A glutamine on a loop near the N-terminus of the target, Cu-Zn superoxide dismutase from Photobacterium leiognathi, meets all three binding loops (CDRs) of the starting nanobody.

Target sequence: QDLTVKMTDLQTGKPVGTIELSQNKYGVVFTPELADLTPGMHGFHIHQNGSCASSEKDGKVVLGGAAGGHYDPEHTNKHGFPWTDDNHKGDLPALFVSANGLATNPVLAPRLTLKELKGHAIMIHAGGDNHSDMPKALGGGGARVACGVIQ

Starting nanobody: QVQLQESGGGLVQPGSSLRLSCAASGFTFDDYAMHWVRQAPGKGPEWVSIILGFVDTPNYATSVKGRFSISRDNPSKTLYLQMNSLRPEDSAVYYCARLRDRDYDPEEYGFDDFYRGQGTQVTVSS

Here is the predicted structure of the unmutated complex.
Amino acid sequence: QDLTVKMTDLQTGKPVGTIELSQNKYGVVFTPELADLTPGMHGFHIHQNGSCASSEKDGKVVLGGAAGGHYDPEHTNKHGFPWTDDNHKGDLPALFVSANGLATNPVLAPRLTLKELKGHAIMIHAGGDNHSDMPKALGGGGARVACGVIQ
Amino acid sequence: QVQLQESGGGLVQPGSSLRLSCAASGFTFDDYAMHWVRQAPGKGPEWVSIILGFVDTPNYATSVKGRFSISRDNPSKTLYLQMNSLRPEDSAVYYCARLRDRDYDPEEYGFDDFYRGQGTQVTVSS
């Protein structure tokens, strides 16, 4: 059964659209219908907890921080490619946003099943993703800008 | 040019209330989460509260939760902080703040990553 995730902007709380999740023999396909995002490539990840609320860490607020870190059921503690095994399972292909602020291009995550994703969150980051912890941790995506809970 | 102007601070006794205001200009106010940050003498800055641009989902530091209430009025581009049951440890300069960039480093960001006003002094003393 396909899932539809409602995505919200983490600064405003306004909807930015949806992402449809579907399973095929190659993995999970994420099909965005998103608007009002900054153009370019964005880090795109499954996060551990099914919450998009802000959190407090070390006396600082983190937007979307209640989602926790990248989904990592194998406790690899590494960021990498969607198709490699010694890194977070939540490491997805980066999300492309067109010059008009739209994201409509699907991506495939080959290591995931649709069933395992319920109860987690989808996160879009401000920066891109080089699929490495170098030079910056977690692919360099940085700030969390949009989030949705997979129900 | 982003401008933030805080007001409403003062000298009060413990248990008192104060209401801080912040006038914002030079940006699309509704598009940004707004923050209150405070800094006591000799201490680093401390995040106090956040409120999102349209959805009223505020959050608070544990030290002020239940006593402080953040609000905003988007038509007037004004941010508020209602501070109740004030304690001496709440004494600080309070800053209205907005992150400079949506692309900040959440592991490394600090007070310099905010636009902020001049601050308003709150002193809680018997």

That glutamine is the target's Gln11. Numbering runs sequentially along each chain, with no antibody scheme. The structures and binding effects here are all computed estimates that would need confirming by experiment. Each variant is made from, and compared with, the reference, meaning the best design so far.

Does p.Tyr32Asn + p.Tyr104Thr + p.Glu108His strengthen or weaken the complex with the target?

It weakens the predicted complex greatly and is dropped. In the reference, binder Tyr104 rests against target Ala143 and shares a backbone hydrogen bond with it, while binder Tyr32 and Glu108 only graze the target. The variant has no reliable pose, and no single replacement can be blamed.

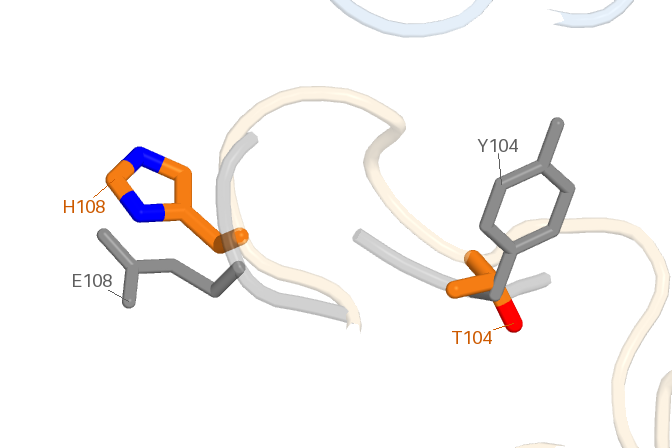
Close-up of p.Tyr104Thr + p.Glu108His with the old binder laid onto the new pose, old side chains gray and new ones orange; target residues, blue elsewhere, are too distant to be drawn. Only one of the repeated predictions is pictured each time, with dashes for its possible hydrogen bonds; the discussion ignores those that don't recur across predictions.

Does the p.Tyr104Glu variant weaken or strengthen the binder's association with the target?

It strengthens the modelled association greatly and becomes the reference. Unlike the tyrosine beside target Ala143, binder Glu104 has no lasting contact. The pose shifts, bringing binder Asp31 against target Lys14 and breaking the bonds from binder Ala33 to target Gln11. Contacts at the replaced position do not explain the gain.

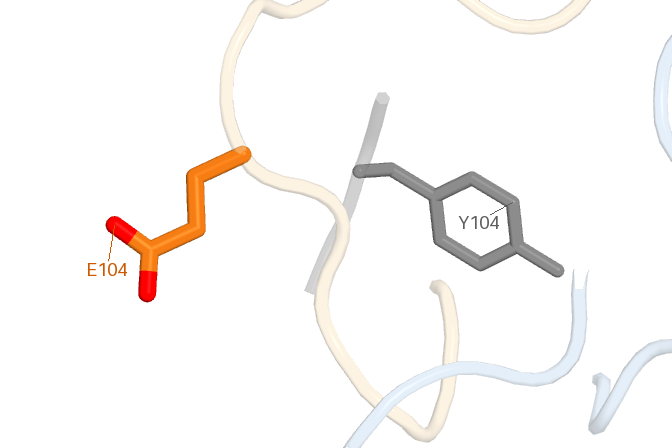
Close-up of p.Tyr104Glu with the old binder laid onto the new pose and no target residue near enough to draw.

Is p.Asp31Gly + p.Phe54Gly + p.Gly110Ile affinity-enhancing, affinity-reducing or affinity-neutral?

It is predicted to be strongly affinity-reducing, so the reference stays. Binder Asp31 forms a salt bridge with target Lys14, binder Phe54 covers target Gly13 to Pro15, and binder Gly110 skims target Lys60. After the replacements no dependable pose emerges, perhaps because two side chains holding one loop vanish together.

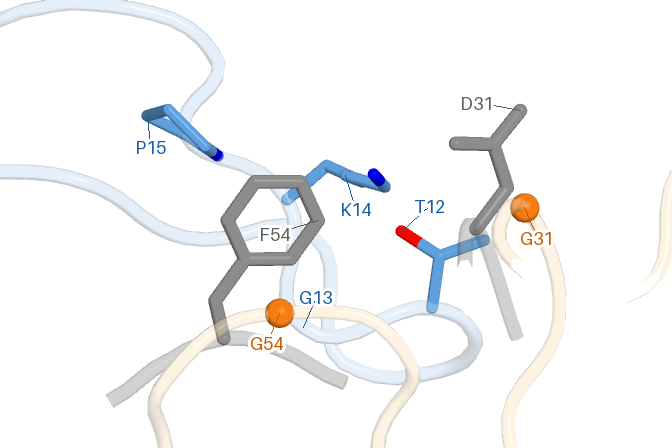
Close-up of p.Asp31Gly + p.Phe54Gly with target Thr12, Gly13, Lys14 and Pro15.

True or false: would p.Ala33Gly + p.Val55Ser + p.Pro58Ala outperform the reference?

True, it is predicted to bind better, and all three replacements carry forward. Where binder Ala33 only brushes the target, Gly33 makes a backbone hydrogen bond with target Gln11. Removing the methyl may let the chains approach, though its effect is not isolated. Binder positions 55 and 58 have no persistent contact before or after.

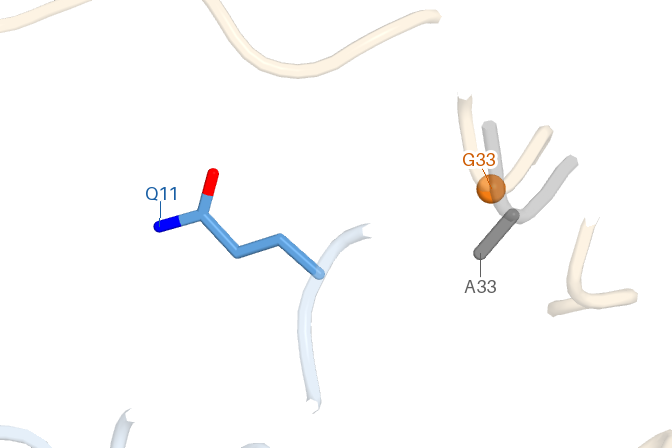
Close-up of p.Ala33Gly with target Gln11.

Does p.Asp31Lys + p.Leu99Ile strengthen or weaken the complex?

It does neither in the prediction, and is not kept. Binder position 31 stays at the fringe with either charge. Binder Leu99 lies against target Gln11, whereas Ile99 only grazes that residue and target Leu63.

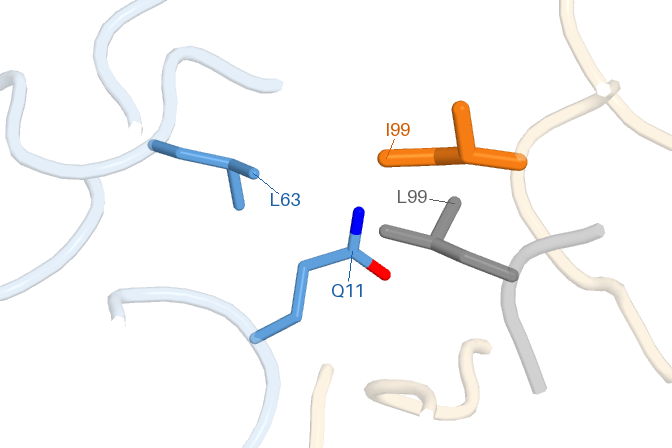
Close-up of p.Leu99Ile with target Gln11 and Leu63.

Does the p.Phe54Tyr + p.Glu104Ser variant weaken or strengthen the association?

Neither: computed binding is about level, and the reference stands. Binder Tyr54 covers target Gly13 to Pro15 as phenylalanine does and adds a backbone bond with target Thr12, while binder Asn59 loses some packing. Binder position 104 remains free of steady contacts.

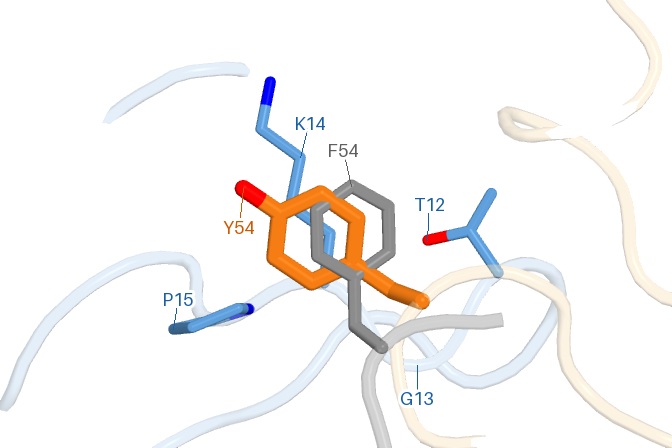
Close-up of p.Phe54Tyr with target Thr12 to Pro15.

Is p.Phe54Asp + p.Asp105Glu affinity-enhancing, affinity-reducing or affinity-neutral?

It is affinity-neutral as modelled, and is set aside. Binder Asp54 gives up the ring's packing against target Lys14 and Pro15 but bonds to the backbone of target Thr12. The longer binder Glu105 reaches target Ala126 and Ala143. These gains and losses may cancel.

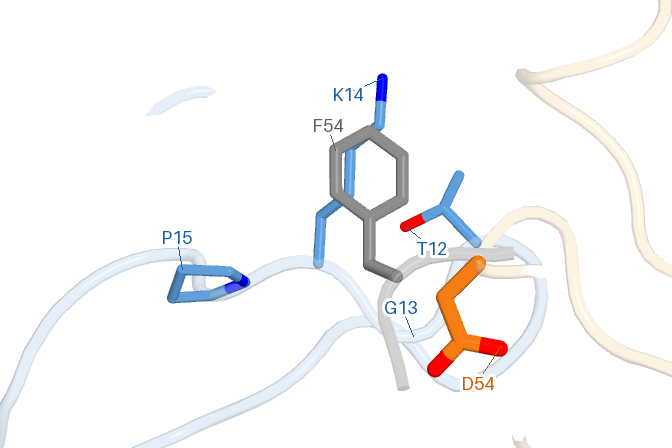
Close-up of p.Phe54Asp with target Thr12 to Pro15.

True or false: would p.Arg102Tyr + p.Pro106Ser outperform the reference?

True, predicted binding improves, making this the reference. Binder Arg102 has no stable partner, but Tyr102 hydrogen-bonds to target Asp9 and lies against target Gln11 and Val145. A ring tipped with a hydroxyl plausibly suits this partly polar, partly hydrophobic patch. Binder Ser106, replacing a rigid proline, and Asp103 both gain backbone bonds with target Ala143, so either replacement may contribute.

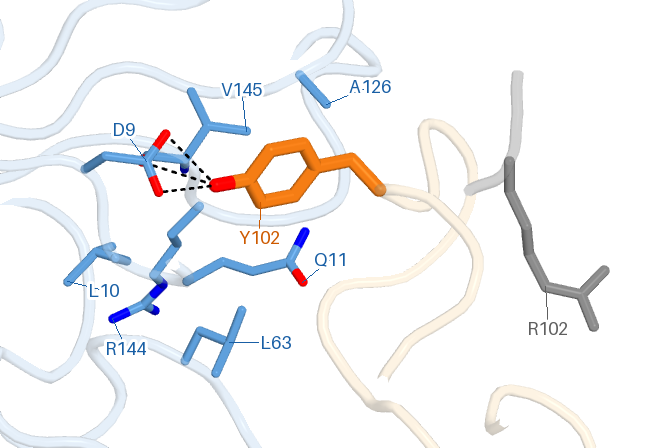
Close-up of p.Arg102Tyr, the old binder laid onto the new pose, with target residues including Asp9, Gln11 and Val145.

Does p.Phe54Ile + p.Asp103Ser strengthen or weaken the complex?

It strengthens the modelled complex slightly, and both replacements are kept. Binder Ile54 retains target Thr12 and Lys14 but leaves Gly13 and Pro15, and binder Ser103 preserves the backbone bond with target Ala143. A new backbone bond between binder Gly53 and target Gln11 may supply the small gain.

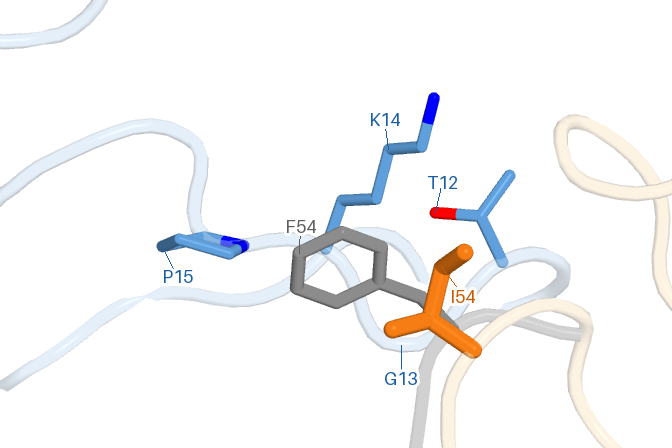
Close-up of p.Phe54Ile with target Thr12 to Pro15.

Does the p.Ile54Leu + p.Ser103Phe variant weaken or strengthen the association?

It is expected to do neither, so the reference holds. Binder Leu54 repeats isoleucine's contacts with target Thr12 and Lys14. Binder position 103 still holds target Ala143 through its backbone, which may be why such different side chains fit there.

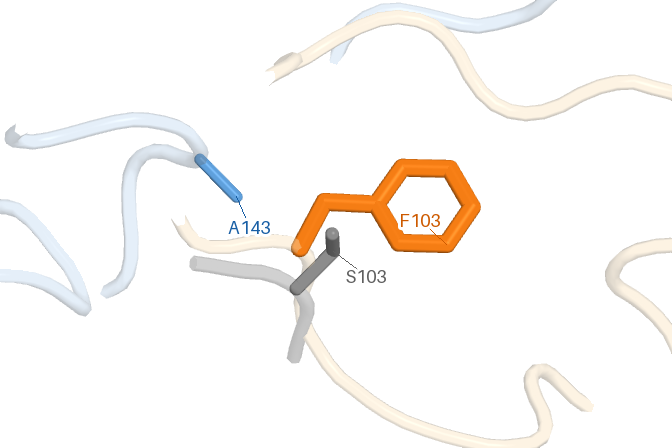
Close-up of p.Ser103Phe with target Ala143.

Is p.Leu99Ile + p.Glu108Val affinity-enhancing, affinity-reducing or affinity-neutral?

It is predicted to be slightly affinity-enhancing and becomes the reference. Binder position 99 moves its packing from target Gln11 to Leu63. Binder Val108 gives up a salt bridge with target Lys57, stays against target Lys60 and gains target Val62. A small hydrophobic side chain seems to suit this strand, and the earlier tie involving p.Leu99Ile hints at valine's role without isolating it.

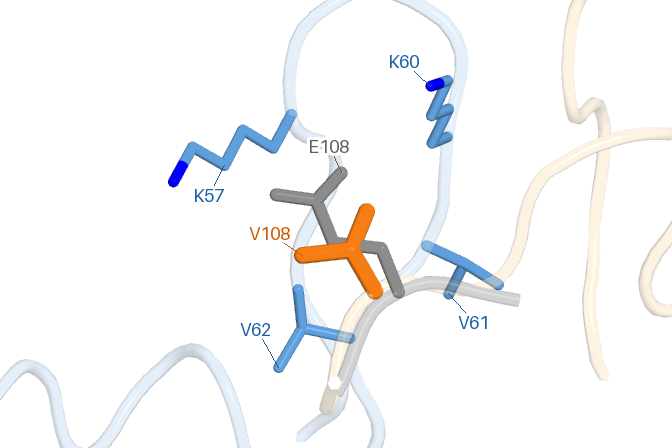
Close-up of p.Glu108Val with target Lys57, Lys60, Val61 and Val62.

True or false: would p.Ile54Phe + p.Val108Glu outperform the reference?

False, it is predicted to underperform and is discarded. Binder Phe54 touches the same residues as isoleucine. Binder Glu108 recovers the salt bridge with target Lys57 but loses target Val62, suggesting that hydrophobic packing is worth more here than the charge pair.

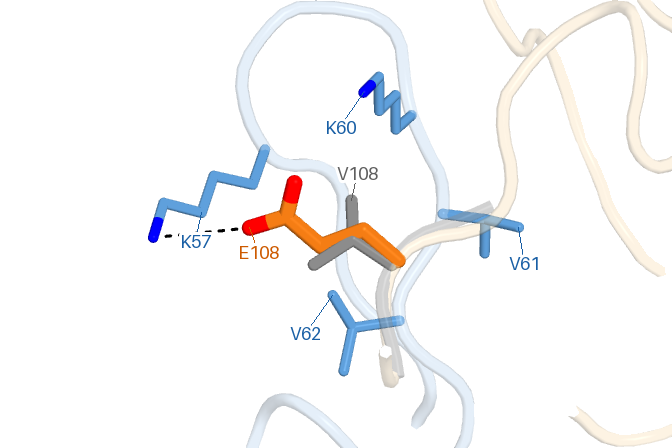
Close-up of p.Val108Glu with target Lys57, Lys60, Val61 and Val62.

Does p.Leu52Gln + p.Ser103His strengthen or weaken the complex?

Neither, by the computed estimate, and the reference is unchanged. Binder Gln52 stays against target Gln11 and Thr12 and adds a hydrogen bond to the backbone of target Leu10. Binder His103 keeps the backbone bond with target Ala143. Lost packing against target Val62 may offset the added bond.

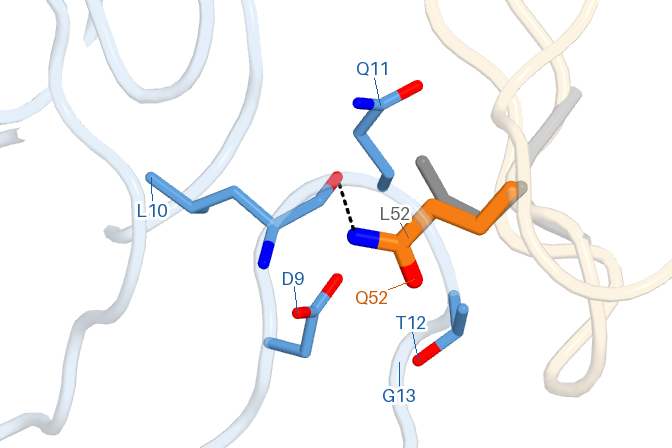
Close-up of p.Leu52Gln with target Asp9 to Gly13.

Does the p.Ile54Leu + p.Ile99Asp + p.Val108Glu variant weaken or strengthen the association?

It weakens the predicted association sharply and is dropped. In the reference, binder Ile54 lies on target Thr12 and Lys14, binder Ile99 on target Leu63, and binder Val108 on target Lys60 and Val62. Putting two carboxylates beside hydrophobic partners is probably costly, but the variant gives no trustworthy pose to inspect.

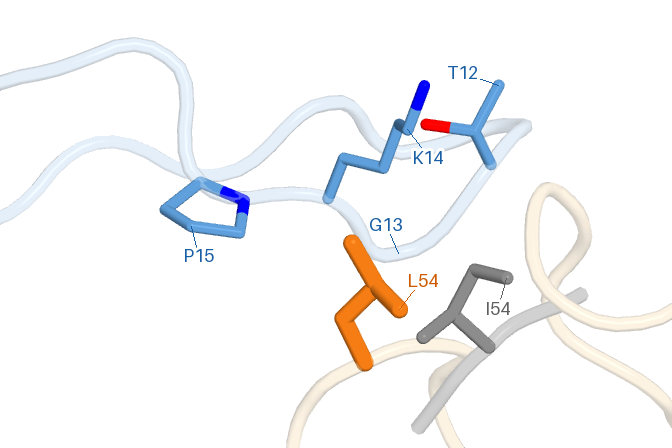
Close-up of p.Ile54Leu with target Thr12 to Pro15.

Is p.Asp31Gly + p.Asp56Gly + p.Asp101Gly affinity-enhancing, affinity-reducing or affinity-neutral?

It is affinity-enhancing in the prediction, and all three glycines carry forward. Binder position 31 still only brushes target Gln11 and Thr12, and binder positions 56 and 101 have no regular partner either way. The contacts do not explain the gain; less negative charge or freer loops might.

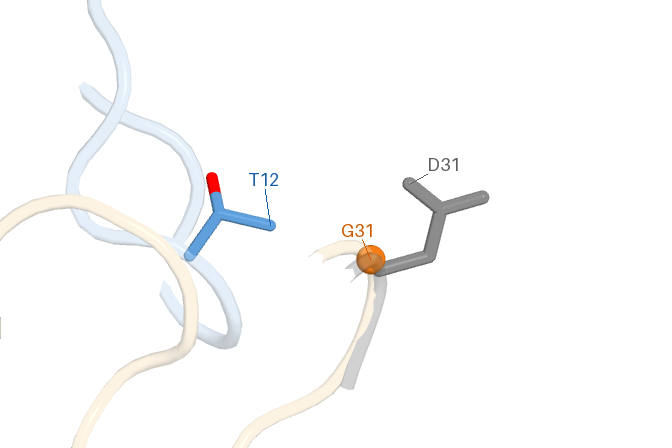
Close-up of p.Asp31Gly with target Thr12.

True or false: would p.Tyr32Leu + p.Asp105Glu + p.Glu107Val outperform the reference?

False, its modelled binding is far poorer, and it is not kept. Binder position 32 remains marginal, and binder Glu105 preserves the salt bridge with target Lys136. Binder Val107 lies against target Gly142 and Ala143, losing glutamate's contact with target Val62 and salt bridge with target Arg144. That missing charge pair is a plausible cause, along with lost hydrogen bonds to target Gln11.

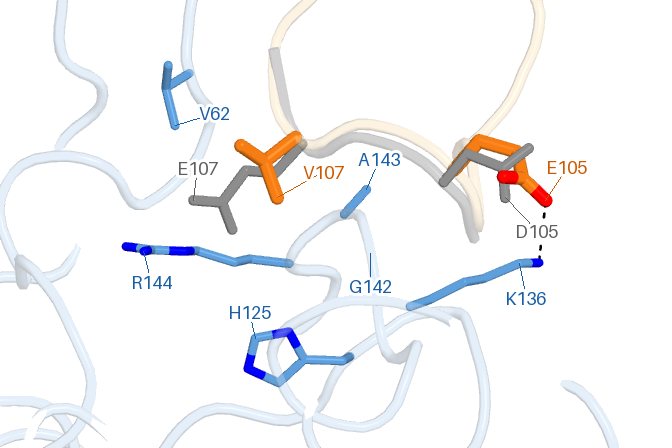
Close-up of p.Asp105Glu + p.Glu107Val with target residues including Val62, Lys136, Ala143 and Arg144.

Does p.Ile54Leu + p.Val108Glu strengthen or weaken the complex?

It weakens the computed complex greatly, so the reference stays. The nanobody docks differently: its Leu54 leaves target Thr12 and Lys14 for target Glu56 and Gly59, and its Glu108 leaves target Lys60 and Val62 to bond with target His70, His125 and Arg144. These new bonds apparently cannot make up for the abandoned interface.

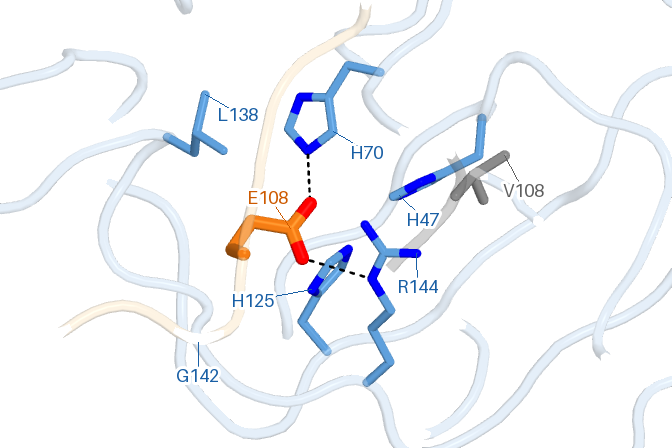
Close-up of p.Val108Glu, the old binder laid onto the new pose, with target residues including His70, His125 and Arg144.

The best design overall is the reference established by p.Asp31Gly + p.Asp56Gly + p.Asp101Gly. It also carries p.Ala33Gly + p.Phe54Ile + p.Val55Ser + p.Pro58Ala + p.Leu99Ile + p.Arg102Tyr + p.Asp103Ser + p.Tyr104Glu + p.Pro106Ser + p.Glu108Val. It is predicted to bind far better than the start, with a confidently modelled interface.

Final nanobody: QVQLQESGGGLVQPGSSLRLSCAASGFTFDGYGMHWVRQAPGKGPEWVSIILGISGTANYATSVKGRFSISRDNPSKTLYLQMNSLRPEDSAVYYCARIRGYSEDSEVYGFDDFYRGQGTQVTVSS

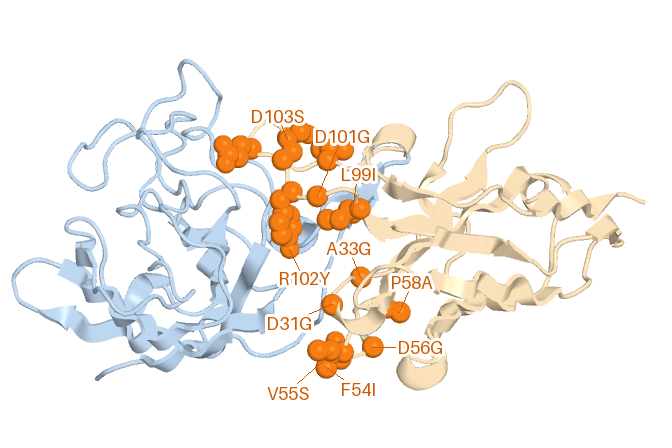
The whole final complex, target pale blue and binder pale orange, with side chains that differ from the start as orange spheres.

What, then, does this target want from a binder?

The predictions favor backbone pairing at three places: binder Gly33 and Gly53 to Ser55 with target Gln11 and Thr12, binder Trp47 and Tyr109 with target Gly59 and Val61, and binder Ser103 with target Ala143. Around these they favor binder Tyr102 against target Gln11 and Val145, hydrophobic side chains at binder 99 and 108, and acids at binder 105 and 107 facing target Lys136 and Arg144. Binder positions 54 and 103 tolerate varied side chains. Only the preference for glutamate over tyrosine at binder 104 rests on a lone replacement.

Judging from combined replacements, the predictions argue against restoring glutamate at binder 108, putting aspartate at 99, removing the acid at 107, or cutting 31 and 54 to glycine together.